Designing a minibinder against the Martelella ApaG domain

The target is the ApaG domain from Martelella: MLFCARTRDIEVKVEPLFQTDLSRPQDNCYVWSCSVEVINHGDRRICIVARHWHAADEFGLVRDFGDSATVIGQPVLDPGQHFQYRSAGPLKTPSGVMFGHCLMQMEDGELLEIALPGCSLDSPYAGHRMN

The starting minibinder is: RNFSNVVALFYYDGEKYSDEEIDEKVDKTVDEYLEERPEVAENISDEEVEELKSFLKEAAKENRSGKGGQDPEDFDIAARFAIKEALAQ

The predicted pose of the binder on its target:
């Protein structure tokens, strides 16, 4: 399922995909990949400075999900450009939610916080009894 | 060969491991991934396996910034996803 959010002229698209072949439900390991696309619809250059996104499981335990406090490579987006990033990480429960934000710097030095869309993570094992 | 299209985020405590330990972890993970999946292993040459290992070792060392990730399985999952993505090309 594709989730979308827009902050001013910056659009963020997130497609979470359950990774059945990397998951081990018998070990409480439910792996999700995420494809994140950031699109600059504006008329100014932006730089992605930091990414902060997290996943919460059914018990409310929160962890960083395919993210770091620093941006690897610090992608620069001219008007009309986009940047796509993919990562993966586990949850300890069959379902959860993903949330967070990116920190962007505009060419004039302004810092802007871009929200990720809230994403529901419902694996094929959701609703099964844990053993 | 087409590994430049894969962005792997190695979420682990990079200060904990030497270059040699990272090399060993990558080698082990790739070998285990292929051993678990004979149908994938039969479609990749030994040369491609070594190229994949070399790419993942460099990516892991570039991401050694120490950004959380205290669980041992975080490295393994990131590496396995990167392997899967690289081999889907």
């Amino acid at each position: 399922m594709l989730f979308c959010a827009r902050t001013r002229d910056i659009e963020v698209k997130v497609e979470p995909l359950f990774q059945t072949d990397l998951s081990r439900p018998q070990d409480n390991c439910y792996v999700w990949s995420c494809s994140v696309e950031v699109i600059n619809h504006g008329d100014r250059r932006i730089c992605i400075v930091a990414r902060h996104w997290h996943a919460a499981d059914e018990f409310g335990l929160v962890r960083d999900f395919g993210d770091s406090a620093t941006v690897i490579g610090q992608p620069v987006l001219d008007p009309g450009q986009h940047f796509q990033y993919r990562s993966a990480g586990p949850l300890k429960t069959p379902s959860g939610v993903m949330f967070g934000h990116c920190l962007m710097q505009m060419e004039d030095g302004e810092l802007l916080e871009i929200a990720l869309p809230g994403c529901s993570l419902d694996s094929p094992y959701a609703g099964h009894r844990m053993n | 060969r087409n590994f430049s299209n894969v962005v792997a985020l190695f979420y682990y405590d990079g200060e904990k491991y030497s270059d040699e330990e990272i090399d060993e972890k990558v080698d082990k993970t790739v070998d285990e991934y292929l051993e678990e999946r004979p149908e994938v292993a039969e479609n990749i040459s030994d040369e491609e396996v070594e190229e994949l290992k070399s790419f993942l070792k460099e990516a892991a060392k570039e991401n050694r910034s120490g950004k959380g990730g205290q669980d041992p399985e975080d490295f393994d999952i990131a590496a396995r996803f990167a392997i899967k993505e690289a081999l889907a090309q």

All structures and outcomes here are computed predictions, untested by experiment.

1. The first round makes R37V, K67L, D71E and F81L in the binder. Arg37 hydrogen-bonds to the target's Asp21 backbone, Lys67 contacts target Ser68, Asp71 grazes target Arg63, and Phe81 rests against target Leu22, Ser33 and Arg86 through Ala88. The predicted effect is strongly negative. The binder shifts, and despite a salt bridge from Glu71 to target Lys92, the hydrogen bond disappears and Leu81 keeps only Leu22 and Ala88. Leucine may be too small for this patch.

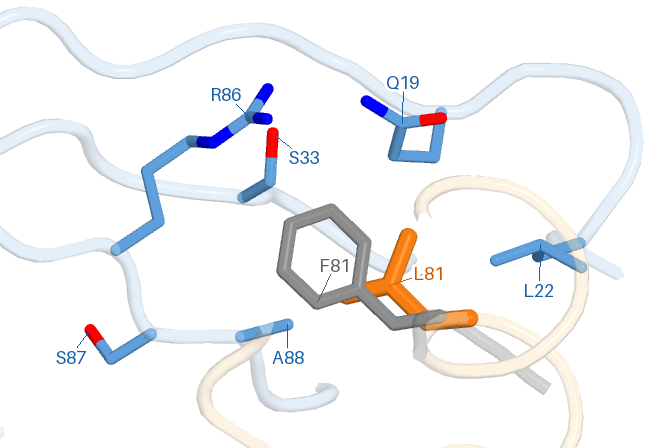
F81L with target Leu22, Ser33 and Ala88; close-ups show old side chains gray, new ones orange and target residues blue. Each close-up shows one of several predicted models, with close polar atoms joined by dashes; a bond that most other predictions lack is treated as absent in the text.

2. D13K and E62Q replace residues without lasting target contacts. The modelled interaction gets weaker. Gln62 brushes target Thr70, while binder Lys84 stops resting against target Asp21. The contacts offer no clear explanation.

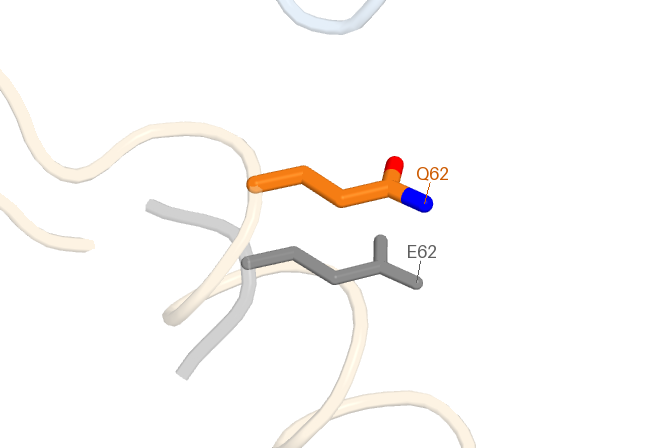
E62Q, with no target residue near enough to draw.

3. I77L and E85Y alter the binder's fourth helix, where Ile77 contacts target Val31 and Pro90, and Glu85 pairs with target Arg86. The variant is expected to be a much weaker binder. It cannot be placed reliably, perhaps because tyrosine lacks the charge to partner arginine.

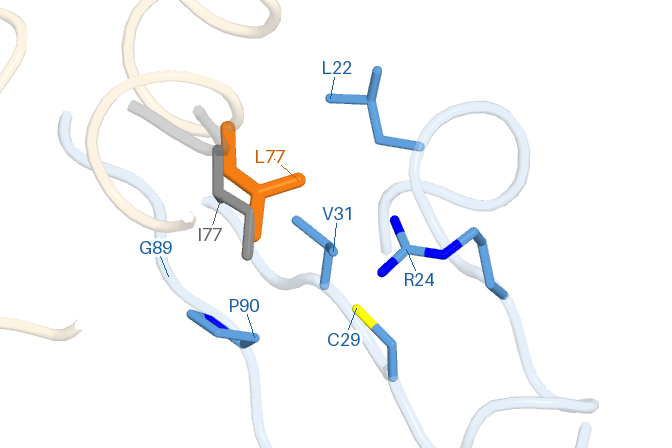
I77L with target Val31 and Pro90.

4. L9V shortens a side chain lying against target Ser87, and E85K reverses the charge facing target Arg86. This pair is predicted to destabilize the complex severely. No dependable binding arrangement emerges; repulsion between lysine and arginine is one plausible cause.

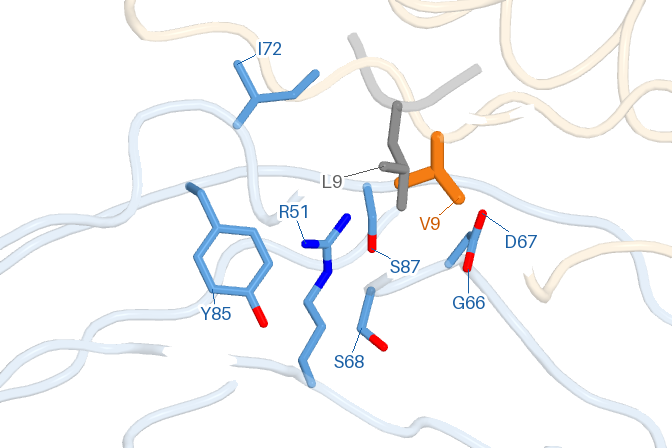
L9V with target Tyr85 and Ser87.

5. Y11H and Y33R replace tyrosines that touch target Asp64 and, faintly, target Leu22. The variant greatly underperforms the working design in silico. The binder moves, gaining backbone hydrogen bonds to target Arg86, but His11 only skims the surface and Arg33 finds no partner. Lost aromatic packing may outweigh the gain.

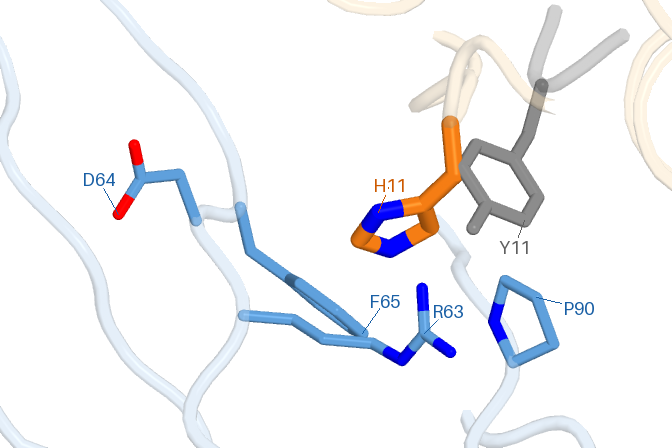
Y11H with target Arg63, Asp64 and Phe65, the old binder overlaid on the new pose.

6. Next come R37Q, D71E, I77L and K84R. The first three positions meet the target's Asp21 backbone, Arg63 (lightly), and Val31 and Pro90, respectively; Lys84 hydrogen-bonds to target Gln19 and pairs with Asp21. The modelled interaction gets much weaker. Placement becomes uncertain despite three conservative edits, suggesting that shape matters alongside charge.

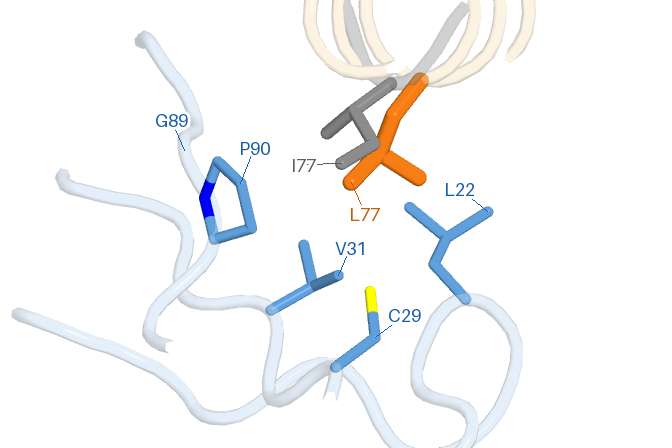
I77L with target Leu22, Val31 and Pro90.

7. E73D shortens the partner of target Arg24, while K84E reverses the charge beside target Gln19 and Asp21. A far weaker binder is expected. The complex has no reliable geometry, possibly because Glu84 repels Asp21.

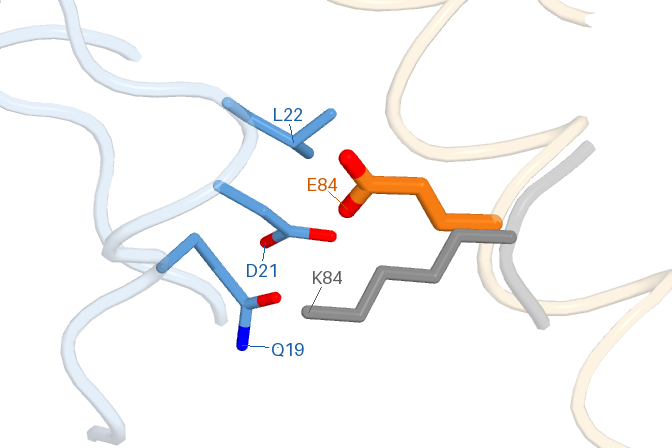
K84E with target Gln19, Asp21 and Leu22, the variant overlaid on the earlier pose.

8. K67T, R80S, K84V and E85W remove four charges. Lys67 touches target Ser68, Arg80 grazes target Leu22, and Lys84 and Glu85 pair with target Asp21 and Arg86. The predicted effect is heavily negative. The binder finds no convincing position, plausibly because neutral side chains cannot preserve those salt bridges.

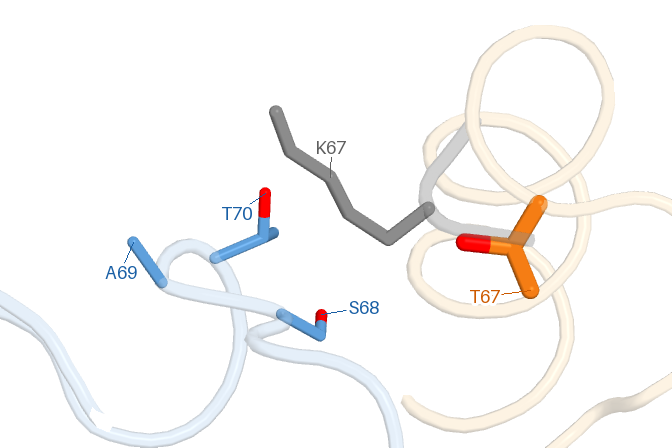
K67T with target Ser68, Ala69 and Thr70.

9. N63W and E73I replace a contact with target Ile72 and the salt bridge to target Arg24. The variant underperforms in silico. In a shifted arrangement, Trp63 meets target Val71 and Ile73 meets target Pro90, while binder Asp74 loses target Arg63. The new packing apparently fails to repay the lost charge pairs.

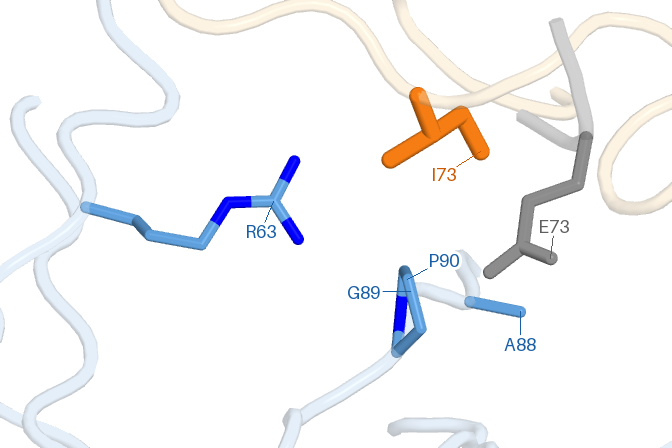
E73I with target Arg63 and Pro90, the old binder overlaid on the new pose.

10. This round combines V7N, L9Q, D13K and D74L. Val7 and Leu9 lie against target Tyr85 and Ser87, Asp13 has no regular partner, and Asp74 pairs with target Arg63. The combination is predicted to stabilize the complex and becomes the working design. The binder repositions: Gln9 contacts Tyr85 and forms a backbone hydrogen bond with target Arg86, Lys13 pairs with target Asp64, and binder Tyr11 hydrogen-bonds to target Arg51. Asn7 and Leu74 touch only lightly. Better seating along the target strand may explain the gain; D13K also appeared in round 2, so its value may depend on context.

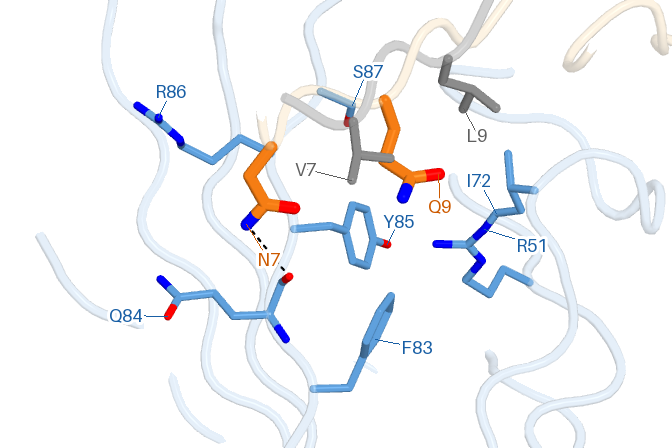
L9Q and V7N with target Gln84, Tyr85, Arg86 and Ser87.

11. S65H, D71W, E73Q and I77M are made on this new background. Ser65 skims target Asp67, Asp71 and Glu73 both pair with target Arg63, Glu73 also reaches target Lys92, and Ile77 contacts target Cys29, Val31, Gly89 and Pro90. The modelled interaction weakens sharply. No trustworthy placement remains, perhaps because both acids facing Arg63 are gone.

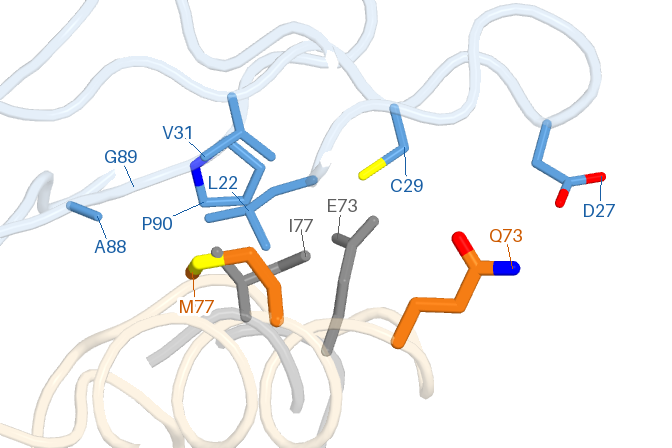
I77M and E73Q with target Cys29, Val31 and Pro90.

12. N63W, R64M and G66K alter positions that at most graze target Val71, while F81H replaces the ring over target Leu22, Ser33 and Ala88. The result is expected to be a much weaker binder. His81 keeps its neighbours and hydrogen-bonds to Ser33, but the binder shifts, losing the Gln9 bond to target Arg86 and the Tyr11 bond to target Arg51. Those losses may be decisive.

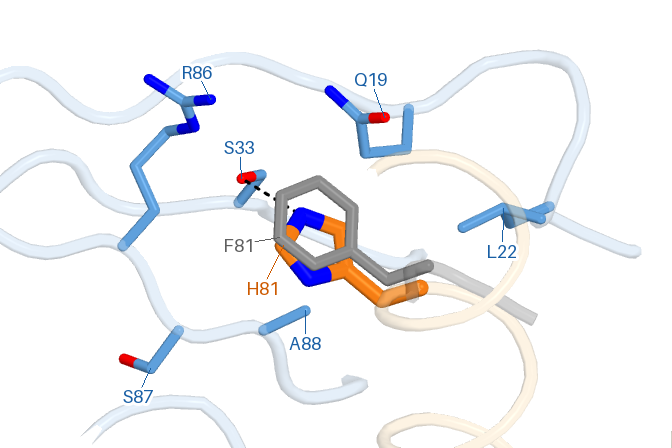
F81H with target Leu22, Ser33 and Ala88.

13. F81L and E85K return together, replacing the ring beside target Leu22 and the acid paired with target Arg86. They are predicted to destabilize the complex greatly. The binder's location becomes unclear, consistent with reduced packing and like charges meeting.

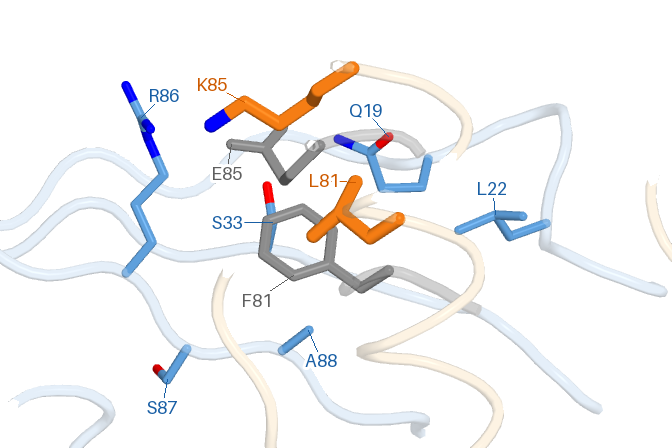
F81L and E85K with target Leu22, Ser33 and Arg86.

14. A8W enlarges a residue grazing target Arg86, and E73N neutralizes the partner of target Arg63 and Lys92. The predicted effect is strongly negative. Trp8 still only grazes Arg86, and Asn73 holds no lasting contact, so the lost salt bridges are the likelier cause.

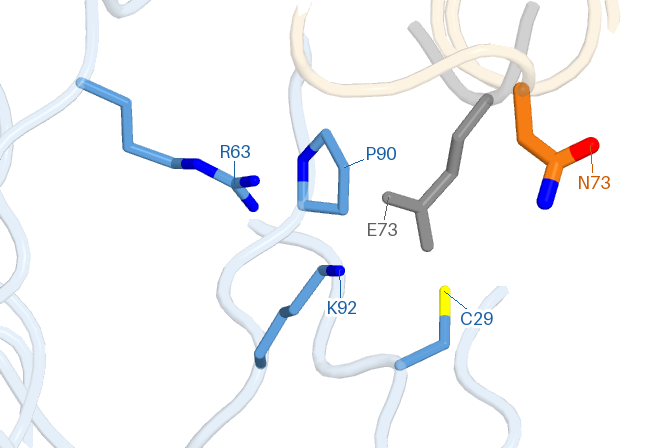
E73N with target Arg63, Pro90 and Lys92.

15. E73Y and K84H replace the acid facing target Arg63 and Lys92 and the base facing target Gln19 and Asp21. In silico, the variant underperforms by a wide margin. Tyr73 rests against target Cys29 and Pro90, while His84 scarcely reaches its neighbours. Rings seem poor substitutes for these charges.

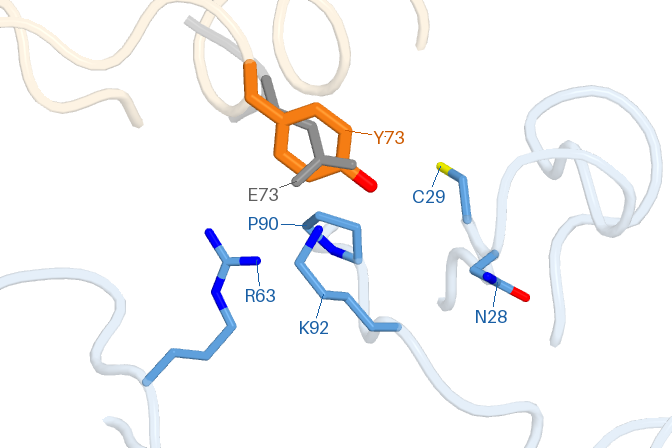
E73Y with target Cys29, Arg63, Pro90 and Lys92.

16. E62Q changes a residue with no lasting contact, and I77V trims the side chain against target Cys29, Val31, Gly89 and Pro90. The modelled interaction gets stronger, and both edits are kept. Gln62 now contacts target Ile72, and Val77 retains all its neighbours except Cys29. Valine may fit more comfortably while preserving isoleucine's branching, though the edits' contributions cannot be separated.

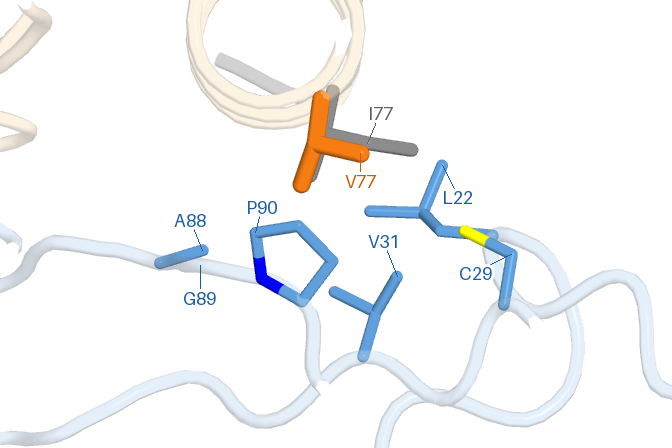
I77V with target Val31, Gly89 and Pro90.

The best design carries V7N, L9Q, D13K, E62Q, D74L and I77V. Its interface is modelled with confidence, and it is expected to be a much stronger binder than the start: RNFSNVNAQFYYKGEKYSDEEIDEKVDKTVDEYLEERPEVAENISDEEVEELKSFLKEAAKQNRSGKGGQDPELFDVAARFAIKEALAQ

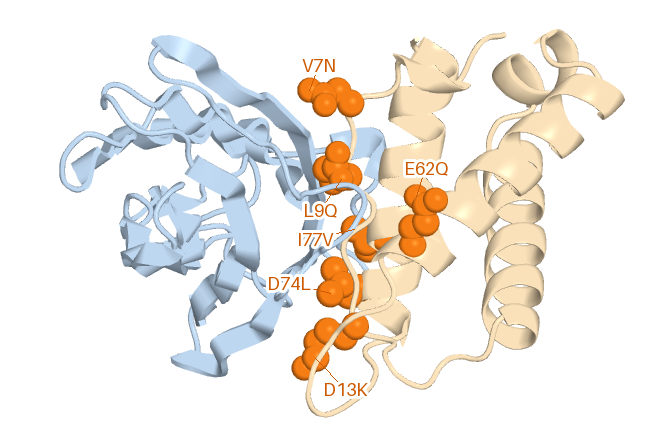
The final complex, with target pale blue, binder pale orange and changed side chains as orange spheres.

Because edits always came in groups, preferences at individual positions are inferences. The predictions favor a binder helix with hydrophobic side chains at its centre: Phe81 over target Leu22, Ser33 and Ala88, compact Val77 against Val31 and Pro90, and Leu74 against Phe65. Complementary charges surround them, with binder Asp71 and Glu73 facing target Arg63, Glu73 also reaching Lys92, Lys84 facing Asp21, and Glu85 facing Arg86. Elsewhere, they favor backbone hydrogen bonds from binder Asn7 and Gln9 to target Arg86, Tyr11 against Arg51, Arg37 at the Asp21 backbone, and Gln62 beside Ile72. They disfavor replacing the binder's aromatic residues at 11 and 81, placing leucine or methionine at 77, and neutralizing or reversing the charges at 73, 84 and 85.